Engineer: What stands out on this target is a phenylalanine near the end of a helix, just ahead of a run of lysines: a greasy ring beside a cluster of positive charge. The target is a dinitrogenase iron-molybdenum cofactor biosynthesis domain-containing protein from Eubacteriales, and the binder is a nanobody.
Target sequence: MKKKTGFIFMGPYDPKVHHATFDTKVFTGNICTACNLEEAKEVACRMMADGVGMIELCGAFGAEGAQEIIKATEGKVAVGYVVHDREQDPLFEEFFKKKKPQND
Starting nanobody: QVQLQESGGGLVQAGGSLRLSCAGSGRDLDNYPVAWFRQAPGKEREFVSSISVVFNNIVYRDSVKGRFTIARDNAANAVYLQMNSLKPEDTAVYYCAARVPYSRDYYWGQGTQVTVSS

Modelled complex:
Amino acid sequence: MKKKTGFIFMGPYDPKVHHATFDTKVFTGNICTACNLEEAKEVACRMMADGVGMIELCGAFGAEGAQEIIKATEGKVAVGYVVHDREQDPLFEEFFKKKKPQND
Amino acid sequence: QVQLQESGGGLVQAGGSLRLSCAGSGRDLDNYPVAWFRQAPGKEREFVSSISVVFNNIVYRDSVKGRFTIARDNAANAVYLQMNSLKPEDTAVYYCAARVPYSRDYYWGQGTQVTVSS
């Protein structure tokens, strides 16, 4: 039987629009999105119900967010999350920095 | 690198309240996910609550849900942990921690002692 995998991006996305599925002879890959952690739990539970056995989480989740996904899927799904090497911190810091506009 | 200073700990009777403050310097805390952890003597440090930057995500340890509230105060460059209905098992050193978004590693404050007497 084909194995089903998932990847969840958390960010300014609409899960009804921003998603993709890749089918191969041996794997089905599901890329889904969520706009916050509560929506991500719902997405993960739907993945589990659809037979997904392993979920990767983007770096927005962290260890704490990943634990919430593990709880939501009742510990029945393998869950991992992305991290980056410390040397990349300045680039991530700059990319996510909020810009405060000056008054007109 | 962001520097963190906790305050607001102390001795309180069970059922009481405390508000912990985590003041940031060197960087704008509004750009960092912030978390509170705690550690009781002889135990491993455990997660208490976190607040993200971009996605308005707040997470609580199950044992503190409904009793603790985490919030940002960007004008003060601070994050607060309001602790209500305190129990003796909440006794610990509480640490504020911040991280670069998507980073695994936290930058830690020095901790503040919370003691809840029965």
How does the starting design meet that site?

Analyst: The phenylalanine is target Phe96, and binder Pro101 and Tyr102, both in CDR3, pack against it. In CDR1, binder Asp30 pairs with target Lys98, Asp28 with Lys100 and Arg27 with Glu93. Binder residues are numbered straight along the chain. Structures and outcomes alike are computed here, not measured, so real binding could turn out differently.

Engineer: The first trial makes two edits in CDR3, p.Pro101Ser and p.Ser103Tyr. What happens?

Analyst: The pair is strongly disfavored by the calculation, so the starting design remains the incumbent. Pro101 packs on target Phe96, and Ser103 hydrogen-bonds to target Asp89. The variant's pose is too uncertain to read new contacts from. One inference is that serine, small and polar, gives Phe96 less nonpolar surface than proline does.

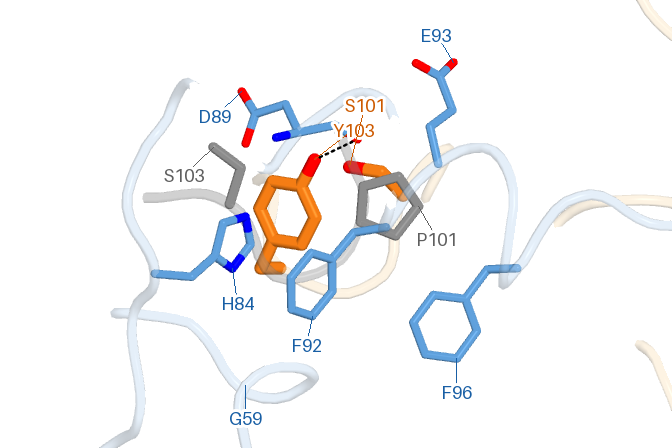
Binder edits p.Ser103Tyr and p.Pro101Ser, old side chains gray and new ones orange, near target residues Asp89, Phe92 and Phe96 in blue. Only one of the repeated predictions is pictured each time, with dashes for its possible hydrogen bonds; only those that persist from model to model count as bonds in the text.

Engineer: Next come p.Ser103Asn and p.Asp105Glu, again in CDR3. Both look conservative.

Analyst: Even so, the calculation strongly disfavors them together, and the incumbent stays. Ser103 bonds to target Asp89, while Asp105 forms a salt bridge with target Arg86. Asparagine is still polar and glutamate still negative, so lost polarity or charge is a poor explanation. The added length of both side chains may be the problem, but the modelled pose is too unsure to show it.

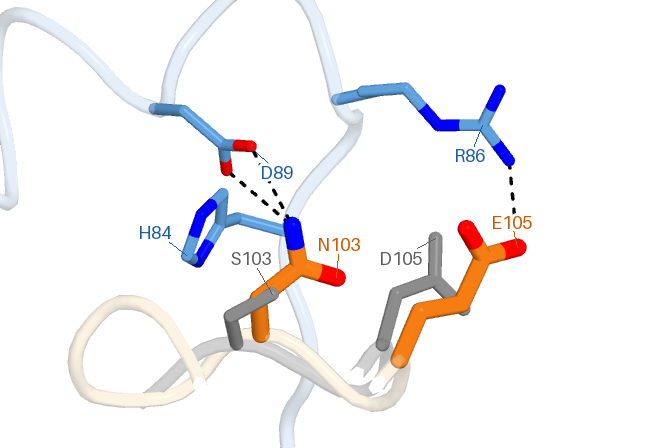
Edits p.Ser103Asn and p.Asp105Glu, near target residues His84, Arg86 and Asp89.

Engineer: What about p.Asn57Met in CDR2 with p.Pro101Leu in CDR3?

Analyst: Strongly disfavored by the calculation, so neither edit is kept. Asn57 packs on target Asn36 and Leu37, and its side chain also hydrogen-bonds to the backbone of Leu37. Pro101 sits on Phe96. Leucine is as nonpolar as proline, so greasiness alone doesn't explain the drop. With no reliable pose for the variant, the cause stays open.

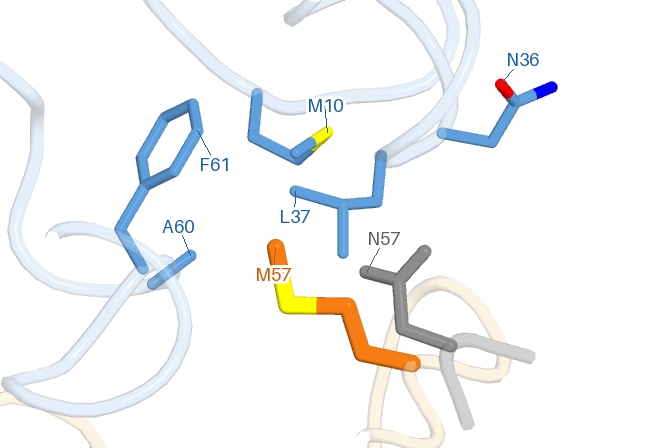
The edit p.Asn57Met, near target residues Met10, Asn36, Leu37 and Phe61.

Engineer: Now two glutamates: p.Val59Glu in CDR2 and p.Tyr106Glu in CDR3.

Analyst: This trial is also strongly disfavored by the calculation; the incumbent holds. Val59 packs on target Glu68, and Tyr106 hydrogen-bonds to target Glu64. Each edit therefore puts a negative charge where the target already has one. Repulsion between like charges is the likely reason, though the variant's own contacts can't be trusted.

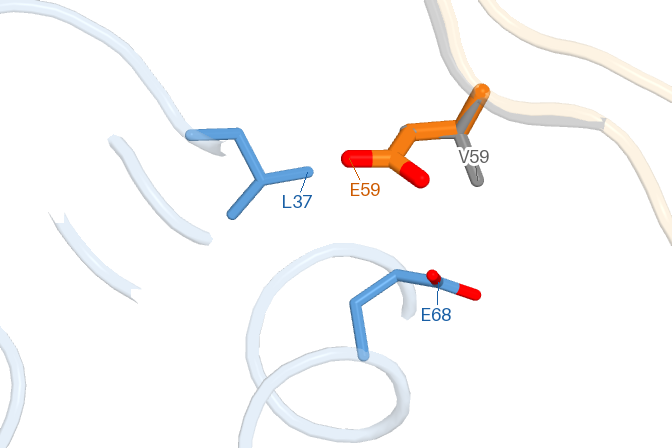
The edit p.Val59Glu, with the variant laid onto the earlier design's pose, near target residues Leu37 and Glu68.

Engineer: The following trial trims CDR3 with p.Val100Thr and p.Tyr102Phe. Does the tyrosine need its hydroxyl?

Analyst: That can't be separated out, but the pair is strongly disfavored by the calculation and is dropped. Val100 packs on target Asp89, Phe92 and Glu93. Tyr102 packs on Gly59, Ala60, Phe92 and Phe96, and its backbone bonds to His84. Threonine is more polar than valine, which may suit Phe92 less well. No dependable variant pose is available to test that.

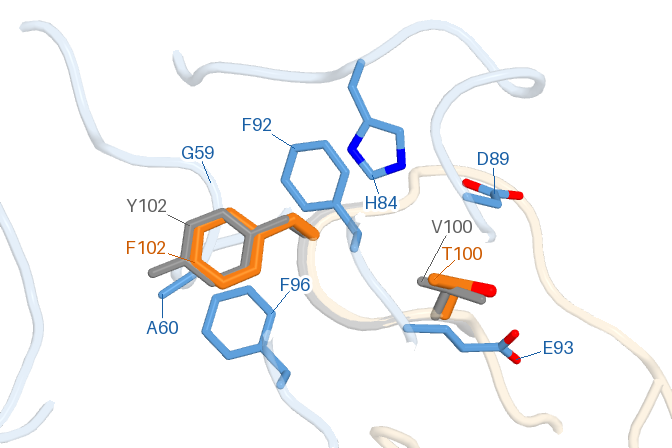
Edits p.Tyr102Phe and p.Val100Thr, near target residues Gly59, His84, Phe92 and Phe96.

Engineer: Then a larger ring: p.Tyr102Trp, together with p.Asn57Ser.

Analyst: The calculation comes out strongly against this combination, and the incumbent is unchanged. Position 102 lies against target Gly59, Ala60, Phe92 and Phe96, while Asn57 reaches Asn36 and Leu37. Tryptophan is bulkier than tyrosine and may crowd its surroundings. That is only an inference, since the predicted complex isn't settled enough to show where either new side chain goes.

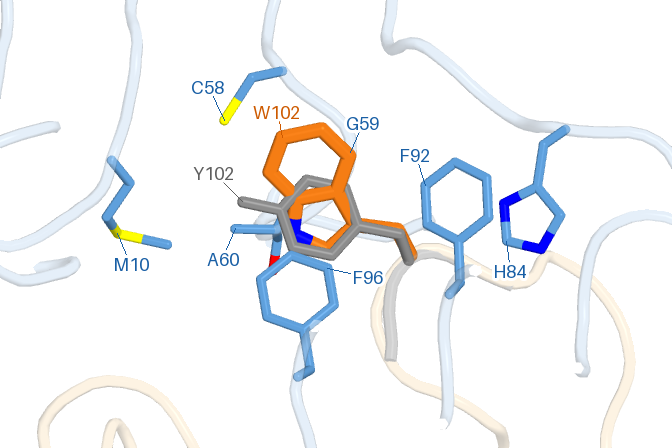
The edit p.Tyr102Trp, near target residues Cys58, Gly59, Phe92 and Phe96.

Engineer: Position 102 again, now with a positive charge: p.Tyr102Arg plus p.Asp105Glu.

Analyst: Strongly disfavored, by the same calculation, and not carried forward. Arginine replaces a tyrosine that rests on a largely nonpolar patch including target Phe92 and Phe96, a poor setting for a charge. Glu105 could in principle still pair with target Arg86, but the model gives no trustworthy placement for it.

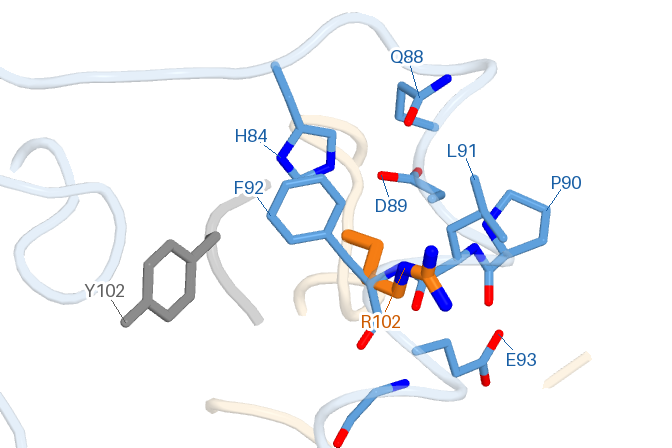
The edit p.Tyr102Arg, with the variant laid onto the earlier design's pose, near target residues His84, Asp89, Phe92 and Glu93.

Engineer: And the opposite charge, p.Tyr102Glu, alongside p.Asp28Thr in CDR1?

Analyst: This too is strongly disfavored by the calculation, leaving the incumbent in place. Asp28 forms a salt bridge with target Lys100, and threonine has no charge to replace it. Glutamate at 102 meets the same nonpolar patch as arginine did. Either edit could account for the loss, and the uncertain pose doesn't say which.

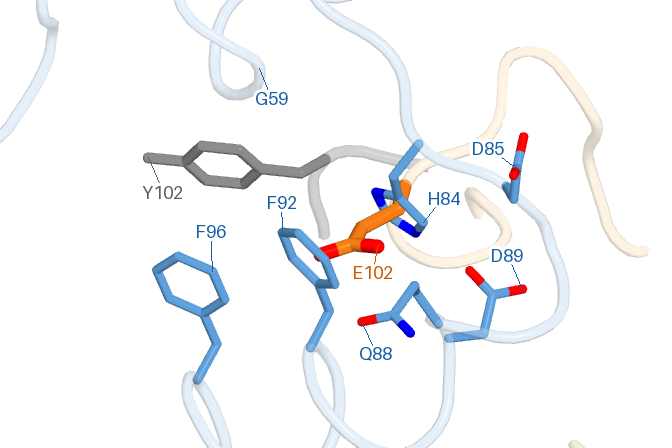
The edit p.Tyr102Glu, with the variant laid onto the earlier design's pose, near target residues Gly59, His84, Phe92 and Phe96.

Engineer: This trial joins p.Val53Trp in CDR2 with p.Arg99Leu in CDR3.

Analyst: It is disfavored by the calculation, though less severely than the trials before it, and neither edit is kept. Val53 contributes a backbone hydrogen bond to target Lys98. Arg99 makes only slight contact with the target loop from Gly59 to Gly62. Those contacts don't explain the result, and the variant's pose is too doubtful to help.

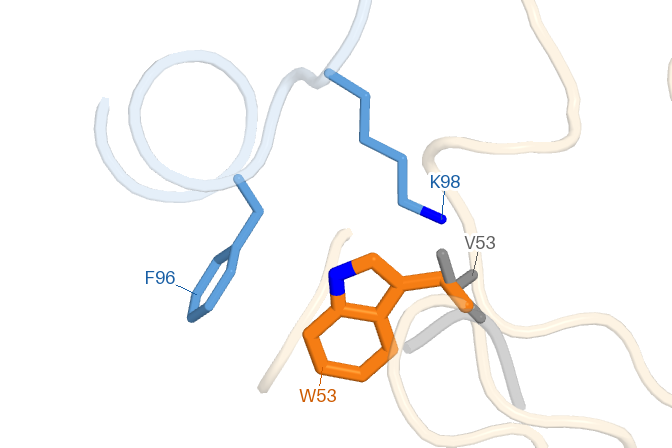
The edit p.Val53Trp, near target residues Phe96 and Lys98.

Engineer: Next, p.Asn57Gly removes a side chain in CDR2, and p.Tyr107Phe removes a hydroxyl in CDR3.

Analyst: The pair is neither favored nor disfavored by the calculation, so the incumbent stays. Gly57 loses the packing on target Asn36 and Leu37 and the bond to the Leu37 backbone. Tyr107 only grazes Arg86 and Asp89, and Phe107 has no lasting contact. Ser103 also loses its bond to Asp89. Perhaps the contacts of Asn57 add little to predicted binding, or the other edit compensates.

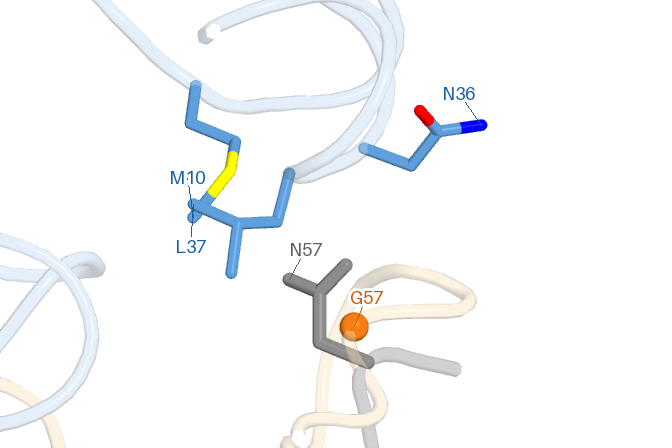
The edit p.Asn57Gly, near target residues Met10, Asn36 and Leu37.

Engineer: p.Val53Trp returns, this time with p.Arg99Lys.

Analyst: This pair is favored by the calculation, so both edits carry forward in a new incumbent. Trp53 now packs on target Phe96 and keeps the backbone bond to Lys98. Lys99 lightly touches Gly62, and Asp30 gains a backbone bond to Lys98. A broad aromatic side chain plausibly suits Phe96. Since Trp53 is in both this trial and the one with Leu99, the difference between those two comes from lysine versus leucine at 99, for reasons the contacts don't reveal.

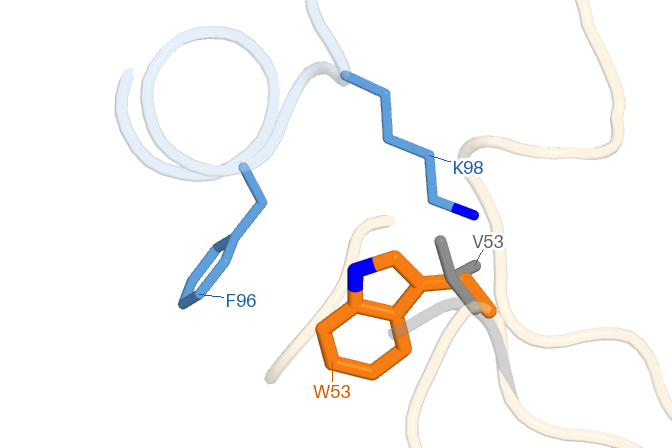
The edit p.Val53Trp, near target residues Phe96 and Lys98.

Engineer: On that incumbent, CDR1 takes p.Asp30Glu and p.Tyr32His.

Analyst: The calculation disfavors the change, and the incumbent stands. Glu30 keeps its packing and salt bridge with target Lys98 but loses the backbone bond there. His32 still hydrogen-bonds to target Glu93 but no longer packs on it. Nearby, Trp53 loses its backbone bond to Lys98, and the side chain of Asn31 switches from the backbone of Lys98 to that of Phe96. The charge survives, so glutamate's extra length may be what unsettles this region.

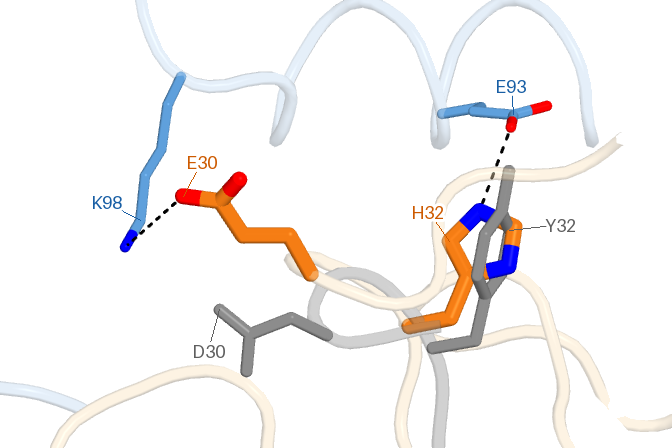
Edits p.Asp30Glu and p.Tyr32His, near target residues Glu93 and Lys98.

Engineer: Now two nonpolar swaps, p.Phe55Val in CDR2 and p.Val100Leu in CDR3.

Analyst: Together they are strongly disfavored by the calculation, and both are set aside. Phe55 packs on target Gly11, and Val100 on Asp89, Phe92 and Glu93. Valine has no ring and covers less surface than phenylalanine, which may weaken the contact near Gly11. The contribution of Leu100 can't be separated, and the variant's pose is unreliable.

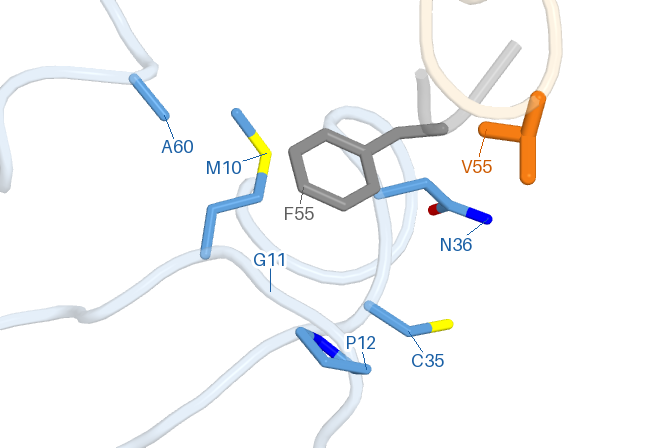
The edit p.Phe55Val, with the variant laid onto the earlier design's pose, near target residues Met10, Gly11, Pro12 and Ala60.

Engineer: What if position 102 becomes flexible and nonpolar, p.Tyr102Met, with p.Asp105Gly?

Analyst: Disfavored by the calculation; the incumbent remains. Met102 keeps most of tyrosine's packing and the backbone bond to target His84, losing only Cys58. Gly105 loses the salt bridge with target Arg86, and Asp30 loses its backbone bond to Lys98. Glycine has no charge to offer Arg86, a plausible part of the cost.

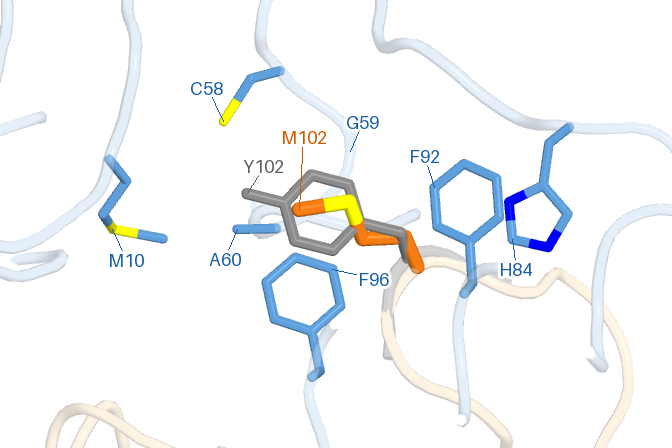
The edit p.Tyr102Met, near target residues Cys58, Gly59, Phe92 and Phe96.

Engineer: p.Asn57Met comes back, now with p.Val100Ala.

Analyst: The calculation neither favors nor disfavors this pair, so it isn't adopted. Met57 gives up the bond to the Leu37 backbone but packs on target Met10, Leu37 and Phe61. Ala100 keeps Asp89 and Glu93 and loses Phe92. Phe55 also gains packing on Ala60, and Pro101 on Glu93. The new nonpolar contacts may offset what is lost.

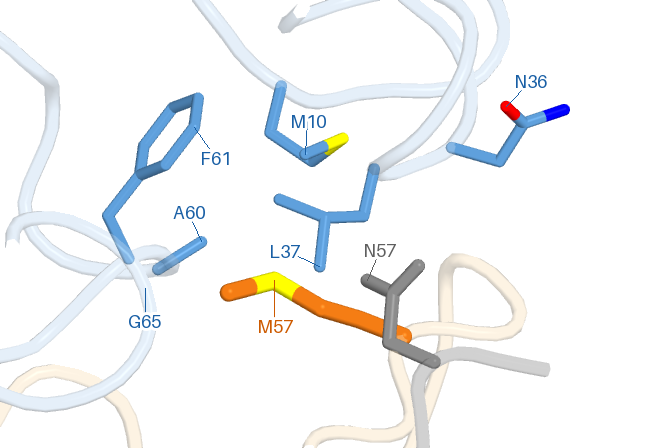
The edit p.Asn57Met, near target residues Met10, Asn36, Leu37 and Phe61.

Engineer: Back in CDR1, the trial is p.Asp30Glu with p.Tyr32Asn.

Analyst: The incumbent survives again, as the edits are disfavored by the calculation. Glu30 still pairs with target Lys98 but lacks the backbone bond. Asn32 has no steady contact, so both the packing on Glu93 and the bond to it are gone. Asn31 and Trp53 lose their bonds to Lys98 as well. Asparagine lacks tyrosine's ring, which may explain the missing packing.

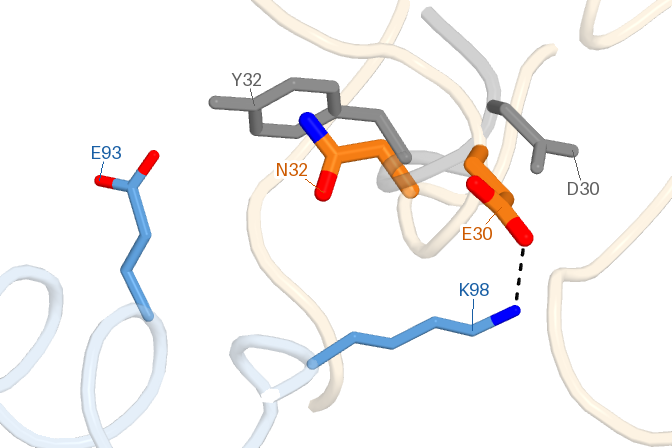
Edits p.Asp30Glu and p.Tyr32Asn, near target residues Glu93 and Lys98.

Engineer: Three edits at once: p.Ser52Asp and p.Asn57Phe in CDR2, and p.Val100Pro in CDR3.

Analyst: As a set they are strongly disfavored by the calculation, and none is kept. Position 52 has no steady target contact before or after. Phe57 packs on target Met10 and Asn36 but loses Leu37, and Pro100 loses Phe92. Elsewhere, Asp30 loses its packing and salt bridge with Lys98, and Tyr32 its packing on Glu93. The lost charge pairing at Lys98 probably matters, though which edit causes it is unclear.

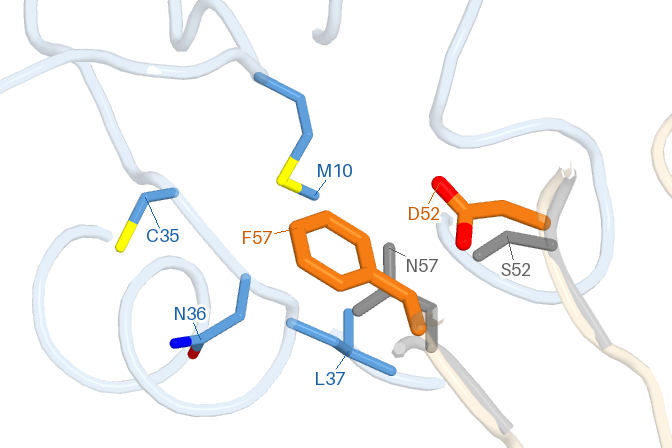
Edits p.Asn57Phe and p.Ser52Asp, near target residues Met10, Asn36 and Leu37.

Engineer: p.Tyr102Trp gets another trial, with p.Tyr107Leu.

Analyst: The verdict is strongly disfavored by the calculation, so the incumbent keeps Tyr102 and Tyr107. Yet Trp102 retains all of tyrosine's listed contacts, including packing on target Phe92 and Phe96. Leu107 loses only a faint touch on Asp89. The contacts therefore don't explain the size of the loss.

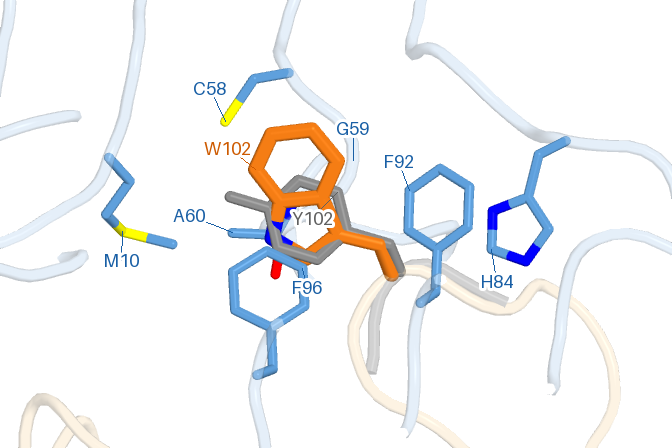
The edit p.Tyr102Trp, near target residues Cys58, Gly59, Phe92 and Phe96.

Engineer: Another triple: p.Arg27Lys in CDR1, p.Phe55Trp in CDR2 and p.Val100Ile in CDR3.

Analyst: The set is favored by the calculation, and all three edits enter a new incumbent. Lys27 keeps the salt bridge with target Glu93, and Ile100 still packs on Asp89, Phe92 and Glu93. Trp55 extends the packing from Gly11 to Met10, Pro12 and Ala60. Its larger aromatic surface is a plausible contributor, but no trial isolates it from the other two.

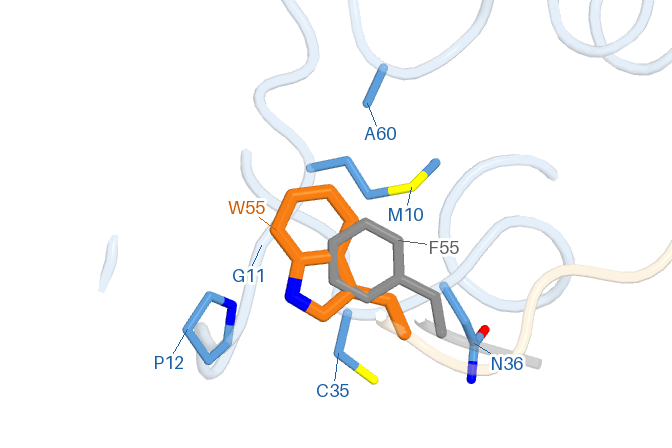
The edit p.Phe55Trp, near target residues Met10, Gly11, Pro12 and Ala60.

Engineer: Which design ends up best overall?

Analyst: The one just formed, carrying Lys27, Trp53, Trp55, Lys99 and Ile100. The calculation favors it strongly over the start, with moderate confidence in its modelled interface.
Final nanobody: QVQLQESGGGLVQAGGSLRLSCAGSGKDLDNYPVAWFRQAPGKEREFVSSISWVWNNIVYRDSVKGRFTIARDNAANAVYLQMNSLKPEDTAVYYCAAKIPYSRDYYWGQGTQVTVSS

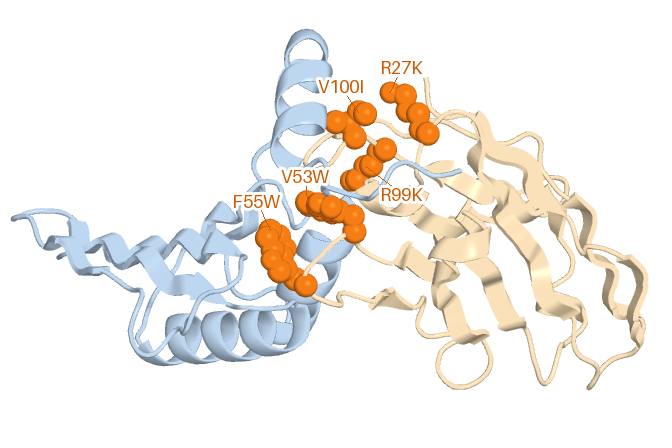
The whole final complex, target pale blue and binder pale orange, with the side chains that differ from the start as orange spheres.

Engineer: So what does this target want from a binder?

Analyst: The predictions favor broad aromatic side chains in CDR2: Trp53 against target Phe96, and Trp55 over Met10, Gly11, Pro12 and Ala60. Trp53 does better beside Lys99 than Leu99. At 100, they favor a compact nonpolar residue such as valine or isoleucine facing Phe92. Alanine is tolerated alongside Met57, while threonine, leucine and proline appear only in disfavored combinations.

Tyr102 looks central: phenylalanine, tryptophan, methionine, arginine and glutamate all fare worse there, though always with a second edit. Pro101 and Ser103 are also best left alone, with the same caveat.

Charge should complement the target. That means acids at 28, 30 and 105, facing Lys100, Lys98 and Arg86, and a base at 27 facing Glu93. Aspartate seems preferable to glutamate at 30 and 105, although those edits never come alone. Tyr32 is worth keeping beside Glu93. New acids at 59 and 106, near Glu68 and Glu64, are best avoided.

Position 57 looks more forgiving, since glycine and methionine each appear in a trial that leaves the prediction unchanged. Even there, serine and phenylalanine occur only in disfavored combinations, so the freedom is tentative.